# Side-chain replacements in an antibody Fv modelled against a deaminase domain protein

The target was a cytidine and deoxycytidylate deaminase domain containing protein.

Target sequence: MCQQHISAFVYDKRGRLLSSGQNSYIKTHPLQARIAAEVGEPHKVFLHAEVAALVKCDWDKAHRILVTRYNKQGKPLLAKPCKVCHQIIGMTNIKIVEHT

Starting Fv, numbered sequentially along each chain: VH: EVQLVQSGAEVKKPGASVKVSCKASGYTFTDDVIHWVRQAPGQGLEWMGRIDPDDGETNYAQKFQGRVTMTRDTSISTAYMELSRLRSDDTAVYYCARSPLDYWGQGTLVTVSS VL: QSVLTQPPSVSEAPRQRVTISCSGSSSYMDFSVVHWYQQLPGKAPKLLIYYNYQRAAGVSDRFSGSKSGTSASLAISGLQSEDEADYYCAARHLGSPGFVFGGGTKLTVL

Predicted complex (target, then binder):
């Protein structure tokens, strides 16, 4: 069993950091759970990095999100937002989605 | 220090229009969305709409669509809310507030009476 | 149109603790963050708590926020006479550009 450590960073139009978040295999979140049910994946209730970042930032300002994962040597690993997070991001005014 | 300073109280007749100003200071005006919220006497708070002063993009509550216009002048860091075809039930204190409603103007009383 | 319900009034003795509730449907509240405002008579609302739990700058730690299920709560401990005010919850729904306010709660310190 390999737990992934994923981070998300939300920026405004000026490139200023608004919030950051990390995934959890322990914590849940009602927004995560609700959207997971709506996209047909009701088991995906544990907190994703994107949700952790988004629920802490001003949604009027959120413009760009960066989702990252790196191995111990600092090399990027794939961190594409899942179906749940893709839908949540689509409900915002975020225009730019980037990931490793 | 962040401040939002609004224009003074107004008395209007039914059918008229009112334009309330909101001058921002203490931060970069184009960085933050301005919301407008009103409060009728003895009543609660009611969201009217918002404007992004960077590009002028607006969103209005459905109740006010067609009667409200929100604008801004970035050269003087000022947002405006204009409400047309006024009725007596538009009598309220009108507030501007910076997203996420952390700083509020002092309020502008608009009284609509015949 | 009112999706948030607050008790119209609450009262409690000085130095005690009071909780003010704010509830809505799961279809709305699961997509929302909640902010709390204090409004003194004749004054503009003042932000106390934002994003469910976070205290605004300069706000006493006697004020705290929580959110569970379809309900959010503002708790005020060590009640003082200057806490007498109207208190509003506001919800920001993820897909909406606007805010919805509860009807407000008048707090009396007896």
């Amino acid at each position: 069993m390999c737990q992934q450590h994923i981070s998300a960073f939300v920026y405004d139009k000026r490139g200023r950091l608004l919030s950051s978040g990390q995934n959890s295999y322990i914590k849940t979140h009602p927004l995560q759970a609700r959207i997971a049910a709506e996209v047909g994946e009701p088991h995906k209730v544990f907190l994703h990095a994107e949700v952790a970042a988004l629920v802490k930032c001003d949604w009027d300002k959120a413009h760009r999100i960066l989702v990252t994962r790196y191995n111990k040597q600092g090399k990027p690993l794939l961190a594409k937002p899942c179906k749940v997070c893709h839908q949540i991001i689509g409900m915002t005014n975020i225009k730019i989605v980037e990931h490793t | 220090e962040v401040q939002l300073v609004q224009s003074g109280a107004e008395v209007k007749k039914p059918g008229a229009s009112v334009k309330v100003s909101c001058k921002a200071s203490g931060y970069t005006f184009t960085d933050d969305v301005i919301h407008w919220v009103r409060q009728a006497p003895g009543q609660g708070l009611e969201w009217m709409g918002r404007i992004d002063p960077d590009d002028g993009e607006t969103n209005y509550a459905q109740k006010f669509q067609g009667r409200v216009t929100m604008t801004r002048d970035t050269s003087i860091s000022t947002a405006y809310m204009e409400l047309s075809r006024l009725r007596s039930d538009d009598t309220a204190v009108y507030y501007c507030a910076r997203s996420p409603l952390d700083y509020w103007g002092q309020g502008t009383l608009v009284t609509v009476s015949s | 149109q009112s999706v948030l319900t607050q008790p119209p009034s609450v009262s409690e003795a000085p130095r005690q603790r009071v909780t003010i509730s704010c509830s809505g449907s799961s279809s709305y509240m699961d997509f929302s963050v909640v902010h709390w405002y204090q409004q003194l008579p004749g004054k503009a609302p003042k932000l106390l708590i934002y994003y469910n739990y976070q205290r605004a700058a300069g706000v006493s730690d006697r004020f705290s926020g929580s959110k569970s299920g379809t309900s959010a709560s503002l708790a005020i401990s060590g009640l003082q006479s200057e806490d007498e005010a109207d208190y509003y919850c506001a919800a920001r729904h993820l897909g909406s550009p606007g805010f919805v306010f509860g009807g407000g709660t008048k707090l009396t310190v007896l």

All structures and binding changes described here were computed predictions, not experimental observations.

## Trial 1: light Leu94 to Val

Light Leu94, in CDR-L3, packed against target Leu31, Trp59 and Met91. Shortening it to Val left predicted binding essentially unchanged, and the starting design remained the incumbent. Val lost target Leu31 but kept Trp59 and Met91, suggesting that a smaller aliphatic group sufficed on this hydrophobic patch.

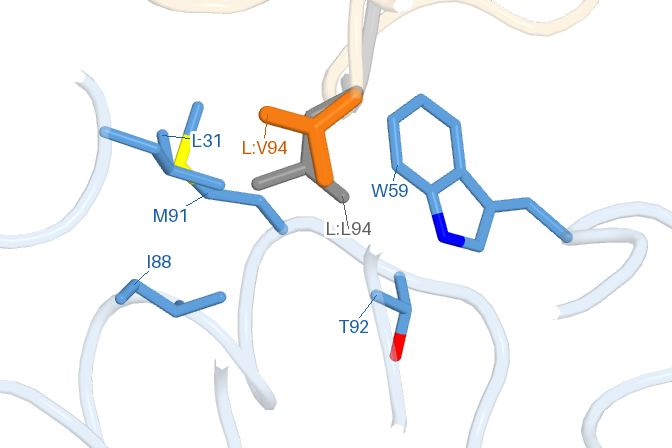
Light Leu94 (old, gray) to Val (new, orange), with target Leu31, Trp59, Ile88, Met91 and Thr92 in blue. Each close-up shows one of several predicted models, with close polar atoms joined by dashes; the description keeps to bonds found in a majority of the models.

## Trial 2: heavy Arg50 to His, light Tyr51 to Lys, light Gly95 to Asp

Heavy Arg50 formed a salt bridge with target Asp60, light Tyr51 hydrogen-bonded to the backbone of target Cys57 and Asp58, and light Gly95 grazed target Met91. The triple replacement underperformed severely in silico. No reliable binding geometry emerged, and the loss could not be assigned to any one change.

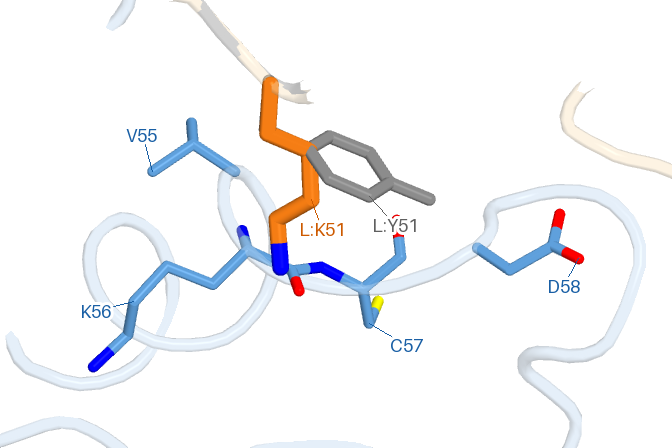
Light Tyr51 to Lys, overlaid on the earlier pose, with target Val55, Lys56, Cys57 and Asp58.

## Trial 3: heavy Asp55 to Tyr

Heavy Asp55, in CDR-H2, had no persistent contact with the target. With Tyr there, the modelled interface neither improved nor deteriorated. The ring also found no steady partner, which probably explained the indifference.

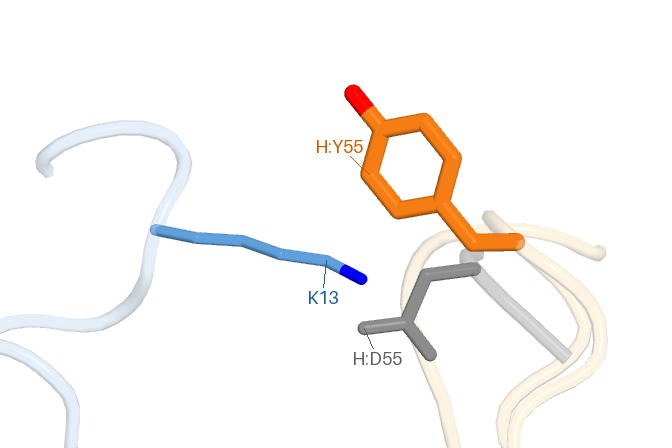
Heavy Asp55 to Tyr, with target Lys13.

## Trial 4: light Val33 to Thr

Light Val33, in CDR-L1, rested against target Trp59. The similarly shaped Thr was predicted to bind about as well and was not retained. It touched target Val55 as well as Trp59, and heavy Pro100 settled against target Asp58, but this extra packing apparently added little.

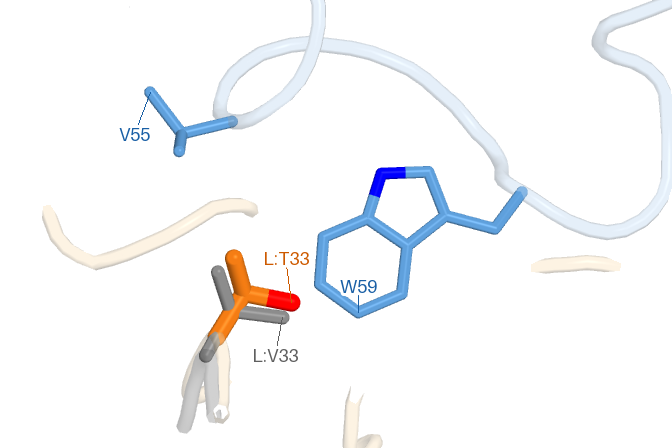
Light Val33 to Thr, with target Val55 and Trp59.

## Trial 5: heavy Pro100 to His

Heavy Pro100, in CDR-H3, only brushed target Asp58. His was predicted to impair binding sharply, and the complex could not be modelled with confidence. Proline's rigidity may have shaped this short loop, positioning heavy Ser99 for its hydrogen bonds to target Asp58 and Asp60.

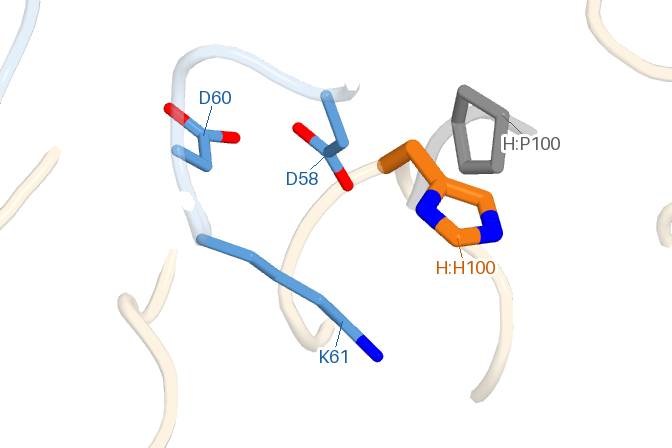
Heavy Pro100 to His, with target Asp58, Asp60 and Lys61.

## Trial 6: heavy Asp32 to Tyr, light Asp30 to Gly, light Val34 to Ile

Heavy Asp32 paired with target Lys61, light Asp30 paired with target Arg34 beside Pro30, and light Val34 had no steady contact. The variant was predicted to bind worse. Its placement was uncertain; removing acidic partners of basic target residues was a plausible cause, although no replacement was isolated.

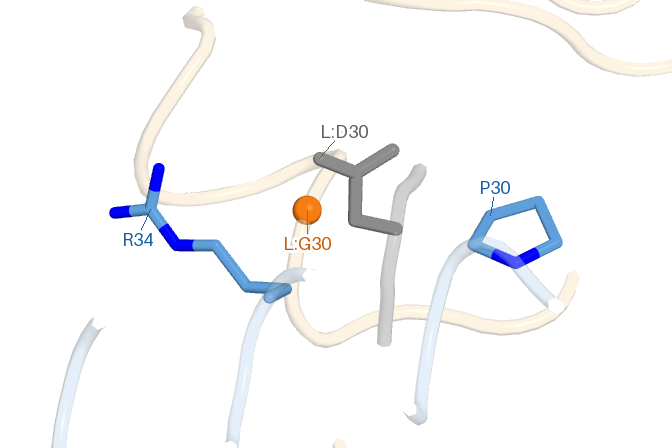
Light Asp30 to Gly, with target Pro30 and Arg34.

## Trial 7: heavy Asp31 to Glu, light Leu94 to Thr

Heavy Asp31, in CDR-H1, formed salt bridges with target Arg14 and Arg16, while light Leu94 lay on the hydrophobic patch. Together the replacements were predicted to diminish binding greatly. No dependable pose was obtained. The longer Glu may have misplaced the charge, or the Thr hydroxyl may have suited the nonpolar surface poorly.

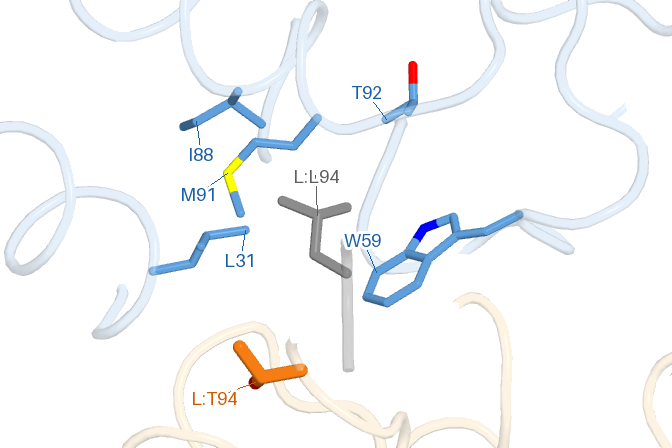
Light Leu94 to Thr, overlaid on the earlier pose, with target Leu31, Trp59, Ile88, Met91 and Thr92.

## Trial 8: heavy Pro100 to Ile, light Leu94 to Tyr

Heavy Pro100 skimmed target Asp58, and light Leu94 contacted target Leu31, Trp59 and Met91. This pair fell far short of the incumbent in silico, with no trustworthy pose. Losing the proline might have been enough, as in trial 5, though the bulky Tyr could have contributed.

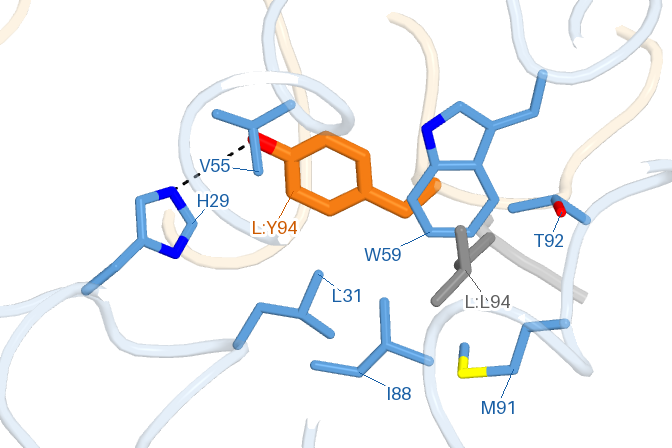
Light Leu94 to Tyr, with target residues including Leu31, Trp59, Ile88 and Met91.

## Trial 9: light Val33 to Gln

Light Val33 offered only nonpolar contact with target Trp59. Gln was predicted to improve binding, and this design became the incumbent. It kept the Trp59 packing and hydrogen-bonded to the backbone of target Val55 and Cys57, where a helix gave way to a loop. Its longer amide side chain probably reached groups that Val and Thr could not bond with. Light Tyr51 lost its bond to target Cys57, while light Ser26 gained one to target Arg34.

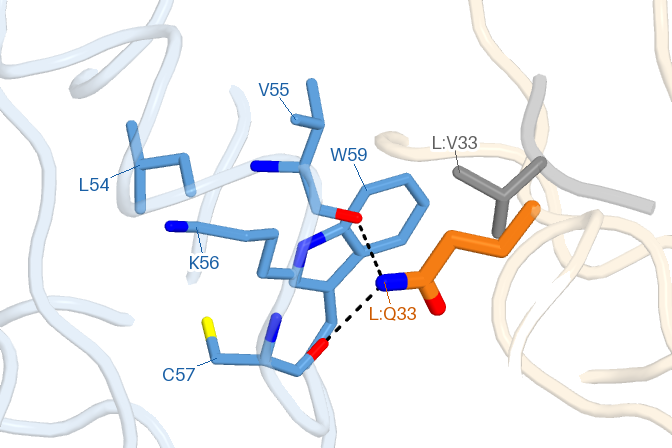
Light Val33 to Gln, with target Leu54, Val55, Lys56, Cys57 and Trp59.

## Trial 10: light Leu94 to Phe

In the new incumbent, light Leu94 packed on target Trp59 and Met91. With Phe, the modelled interface deteriorated. The ring additionally reached target Leu31, Ile88 and Thr92, but light Phe31 left target Ile35 and Met91 for Pro30, and the light Ser26 hydrogen bond disappeared. The added bulk seemed to displace neighbouring CDR-L1.

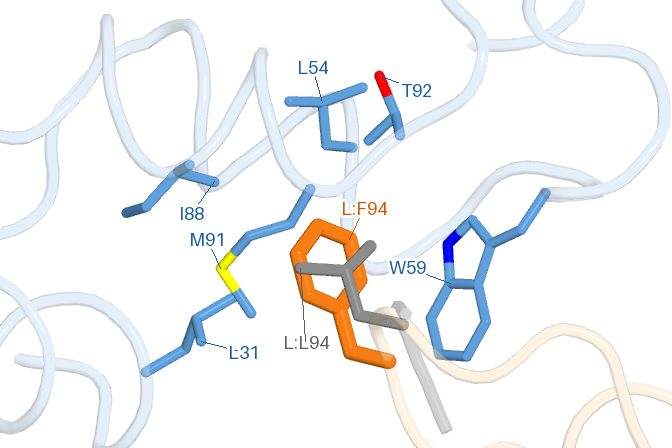
Light Leu94 to Phe, with target Leu31, Leu54, Trp59, Ile88, Met91 and Thr92.

## Trial 11: heavy Arg50 to Gln, heavy Pro100 to Arg, light Leu94 to Arg

Heavy Arg50 paired with target Asp60, heavy Pro100 lay lightly against target Asp58, and light Leu94 covered target Trp59 and Met91. The combination underperformed in silico, and the pose shifted.

Heavy Gln50 had no steady contact, while heavy Arg100 formed a salt bridge with target Asp58. Light Arg94 left the hydrophobic patch for target Glu38, close to the like charge of target Arg34. New ion pairs apparently did not repay those lost, including heavy Asp31 with target Arg16 and heavy Asp54 with target Lys13.

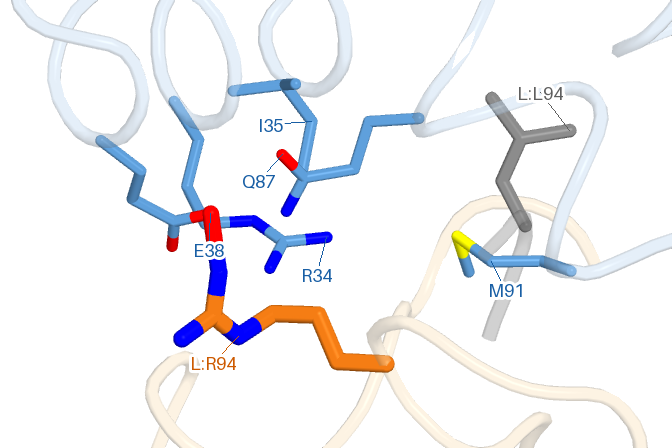
Light Leu94 to Arg, with the old binder overlaid on the new pose, and target Arg34, Ile35, Glu38, Gln87 and Met91.

## Trial 12: heavy Asp31 to Tyr, light Asp30 to Glu

Heavy Asp31 engaged target Arg14 and Arg16, and light Asp30 engaged target Pro30 and Arg34. Predicted binding was much worse after the double replacement. Light Glu30 preserved its predecessor's contacts, although light Ser26 lost its hydrogen bond. Heavy Tyr31 merely packed on target Arg14, so its forfeited salt bridges were the likelier cause, even with heavy Asp54 now pairing with Arg14.

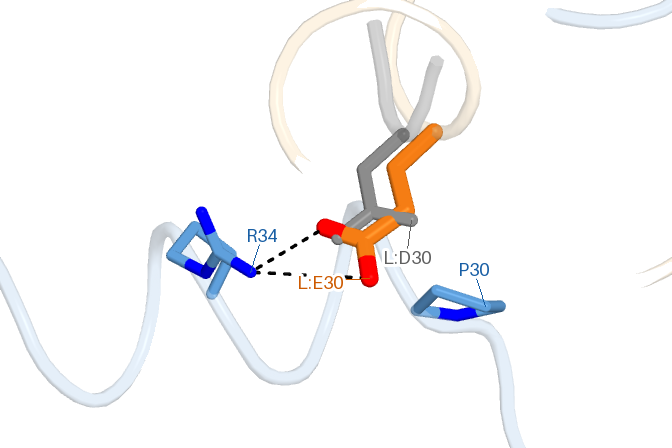
Light Asp30 to Glu, with target Pro30 and Arg34.

## Trial 13: light Ser27 to Ala

Light Ser27, in CDR-L1, made only glancing contact with target Arg34. Removing its hydroxyl was predicted to impair binding. Ala touched Arg34 just as faintly, so the contacts did not explain the result.

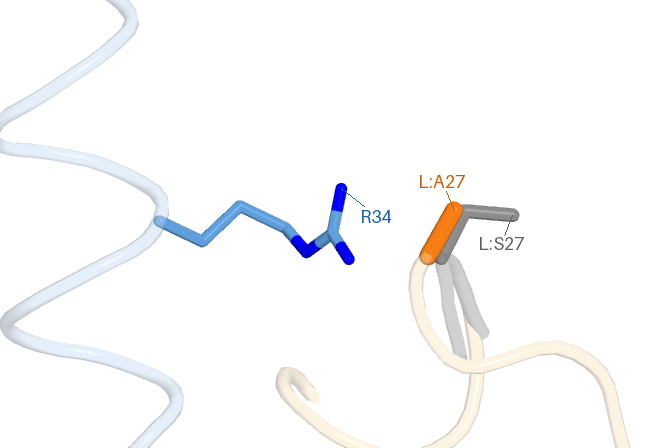
Light Ser27 to Ala, with target Arg34.

## Trial 14: light Ser27 to Arg, light Leu94 to Ile, light Phe99 to Tyr

Light Ser27 sat at the fringe of target Arg34, light Leu94 packed on target Trp59 and Met91, and light Phe99 had no stable contact. The three replacements were predicted to boost binding, and all entered the incumbent.

Light Arg27 lay along target Arg34 and formed a salt bridge with Glu38, a turn further along that helix. Light Ile94 extended its packing to target Thr92, and light Tyr99 grazed target Asp60. Heavy Asp54 also paired with target Arg14. Added charge pairing and a better aliphatic fit were both plausible contributors, but their shares were unresolved.

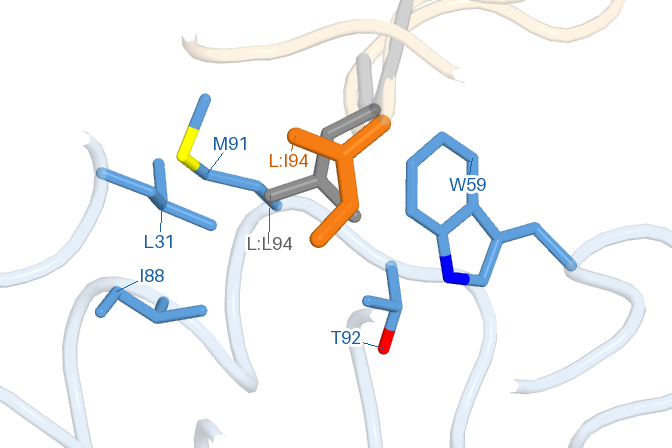
Light Leu94 to Ile, with target Leu31, Trp59, Ile88, Met91 and Thr92.

## Trial 15: light Phe31 to Leu, light Arg92 to Ser

Light Phe31, in CDR-L1, packed on target Leu31, Arg34, Ile35 and Met91. Light Arg92, in CDR-L3, lay against target Trp59 and paired with Asp60. The variant matched the incumbent in silico and was not adopted.

Light Leu31 kept target Arg34 and Ile35, and light Ile94 picked up target Leu31. Light Ser92 scarcely reached target Trp59, and light Gln33 lost its bond to target Cys57. Either both replacements were neutral or their effects cancelled.

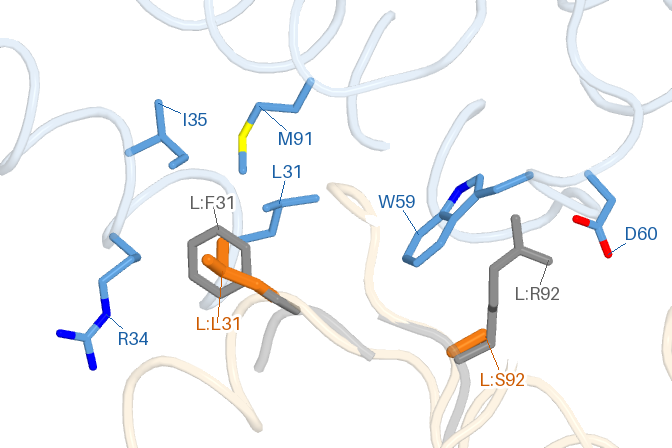
Light Phe31 to Leu and light Arg92 to Ser, with target Leu31, Arg34, Ile35, Trp59, Asp60 and Met91.

## Trial 16: light Arg92 to Ser

Light Arg92, the partner of target Trp59 and Asp60, was next replaced alone. The modelled interface deteriorated. Ser was evidently too short to cover the indole and had no charge for the carboxylate. By inference, light Leu31 had offset this loss in trial 15.

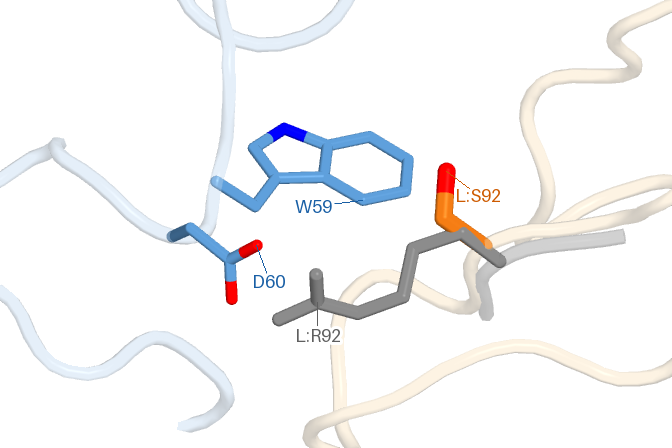
Light Arg92 to Ser, with target Trp59 and Asp60.

## Trial 17: heavy Arg50 to Asn

Heavy Arg50, in CDR-H2, also formed a salt bridge with target Asp60. Asn was predicted to diminish binding. It made only marginal contact with Asp60, and light Arg27 stopped packing on target Arg34. The missing ion pair was the simplest explanation in this background.

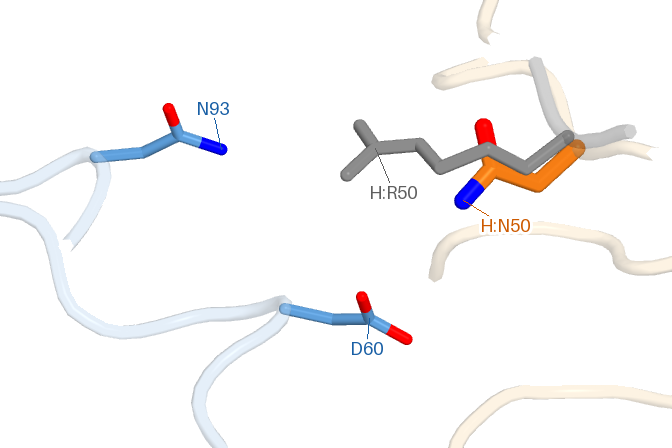
Heavy Arg50 to Asn, with target Asp60 and Asn93.

## Trial 18: heavy Arg50 to Asn, light Phe31 to Leu

Heavy Arg50 paired with target Asp60, and light Phe31 spanned target Leu31, Arg34, Ile35 and Met91. The double replacement outperformed the incumbent in silico and took its place.

Heavy Asn50 again hardly touched target Asp60. Light Leu31 packed on target Leu31, Arg34 and Ile35, giving up Met91, while heavy Thr30 and Asp54 lost their bonds to target Arg14. Comparison with trial 17 credited the gain to light Leu31, although it was never tried alone. The smaller side chain may have fitted the helix better; the contacts themselves did not account for the improvement.

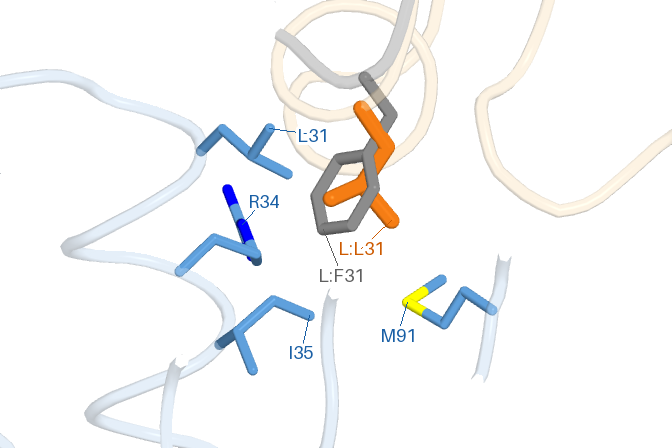
Light Phe31 to Leu, with target Leu31, Arg34, Ile35 and Met91.

## The resulting design

The trial 18 design was the best overall. It was predicted to bind far better than the start, with a confidently modelled interface, and carried heavy Asn50 with light Arg27, Leu31, Gln33, Ile94 and Tyr99.

Final Fv: VH: EVQLVQSGAEVKKPGASVKVSCKASGYTFTDDVIHWVRQAPGQGLEWMGNIDPDDGETNYAQKFQGRVTMTRDTSISTAYMELSRLRSDDTAVYYCARSPLDYWGQGTLVTVSS VL: QSVLTQPPSVSEAPRQRVTISCSGSSRYMDLSQVHWYQQLPGKAPKLLIYYNYQRAAGVSDRFSGSKSGTSASLAISGLQSEDEADYYCAARHIGSPGYVFGGGTKLTVL

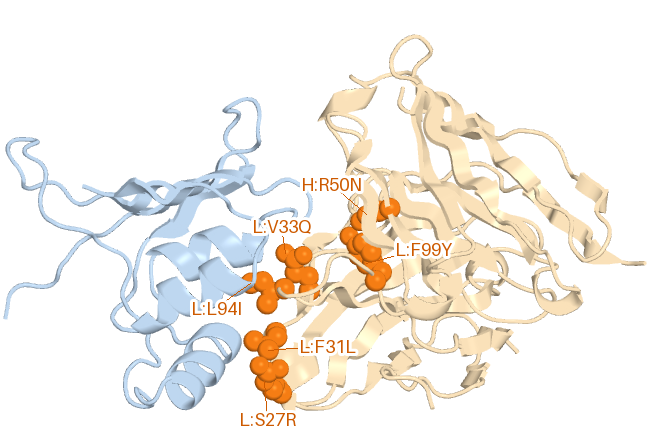
The whole final complex, with the target pale blue, the binder pale orange and side chains differing from the start as orange spheres.

## What the predictions favored

On the target's hydrophobic patch, the predictions favored medium-sized aliphatic side chains: Leu at light 31 against target Leu31 and Ile35, and Ile, Leu or Val at light 94 against target Trp59 and Met91. They also favored Gln at light 33, long enough to bond to the target backbone at Cys57, alongside light Tyr51 at target Asp58.

Around these, the favored design matched the target's charges. Heavy Asp31, Asp32 and Asp52 met target Arg14 and Arg16, Lys61, and Lys13, respectively, while light Asp30 and Arg27 met target Arg34 and Glu38. Target Asp60 was held by light Arg92, heavy His35 and heavy Ser99. Heavy Arg50 could be spared once light Leu31 was present, though Asn there showed no benefit of its own.

The predictions argued against Phe at light 94, Ala at light 27, shortening light Arg92 and replacing heavy Pro100. On weaker evidence from combined replacements, they also disfavored altering heavy Asp31 and placing polar or charged side chains at light 94.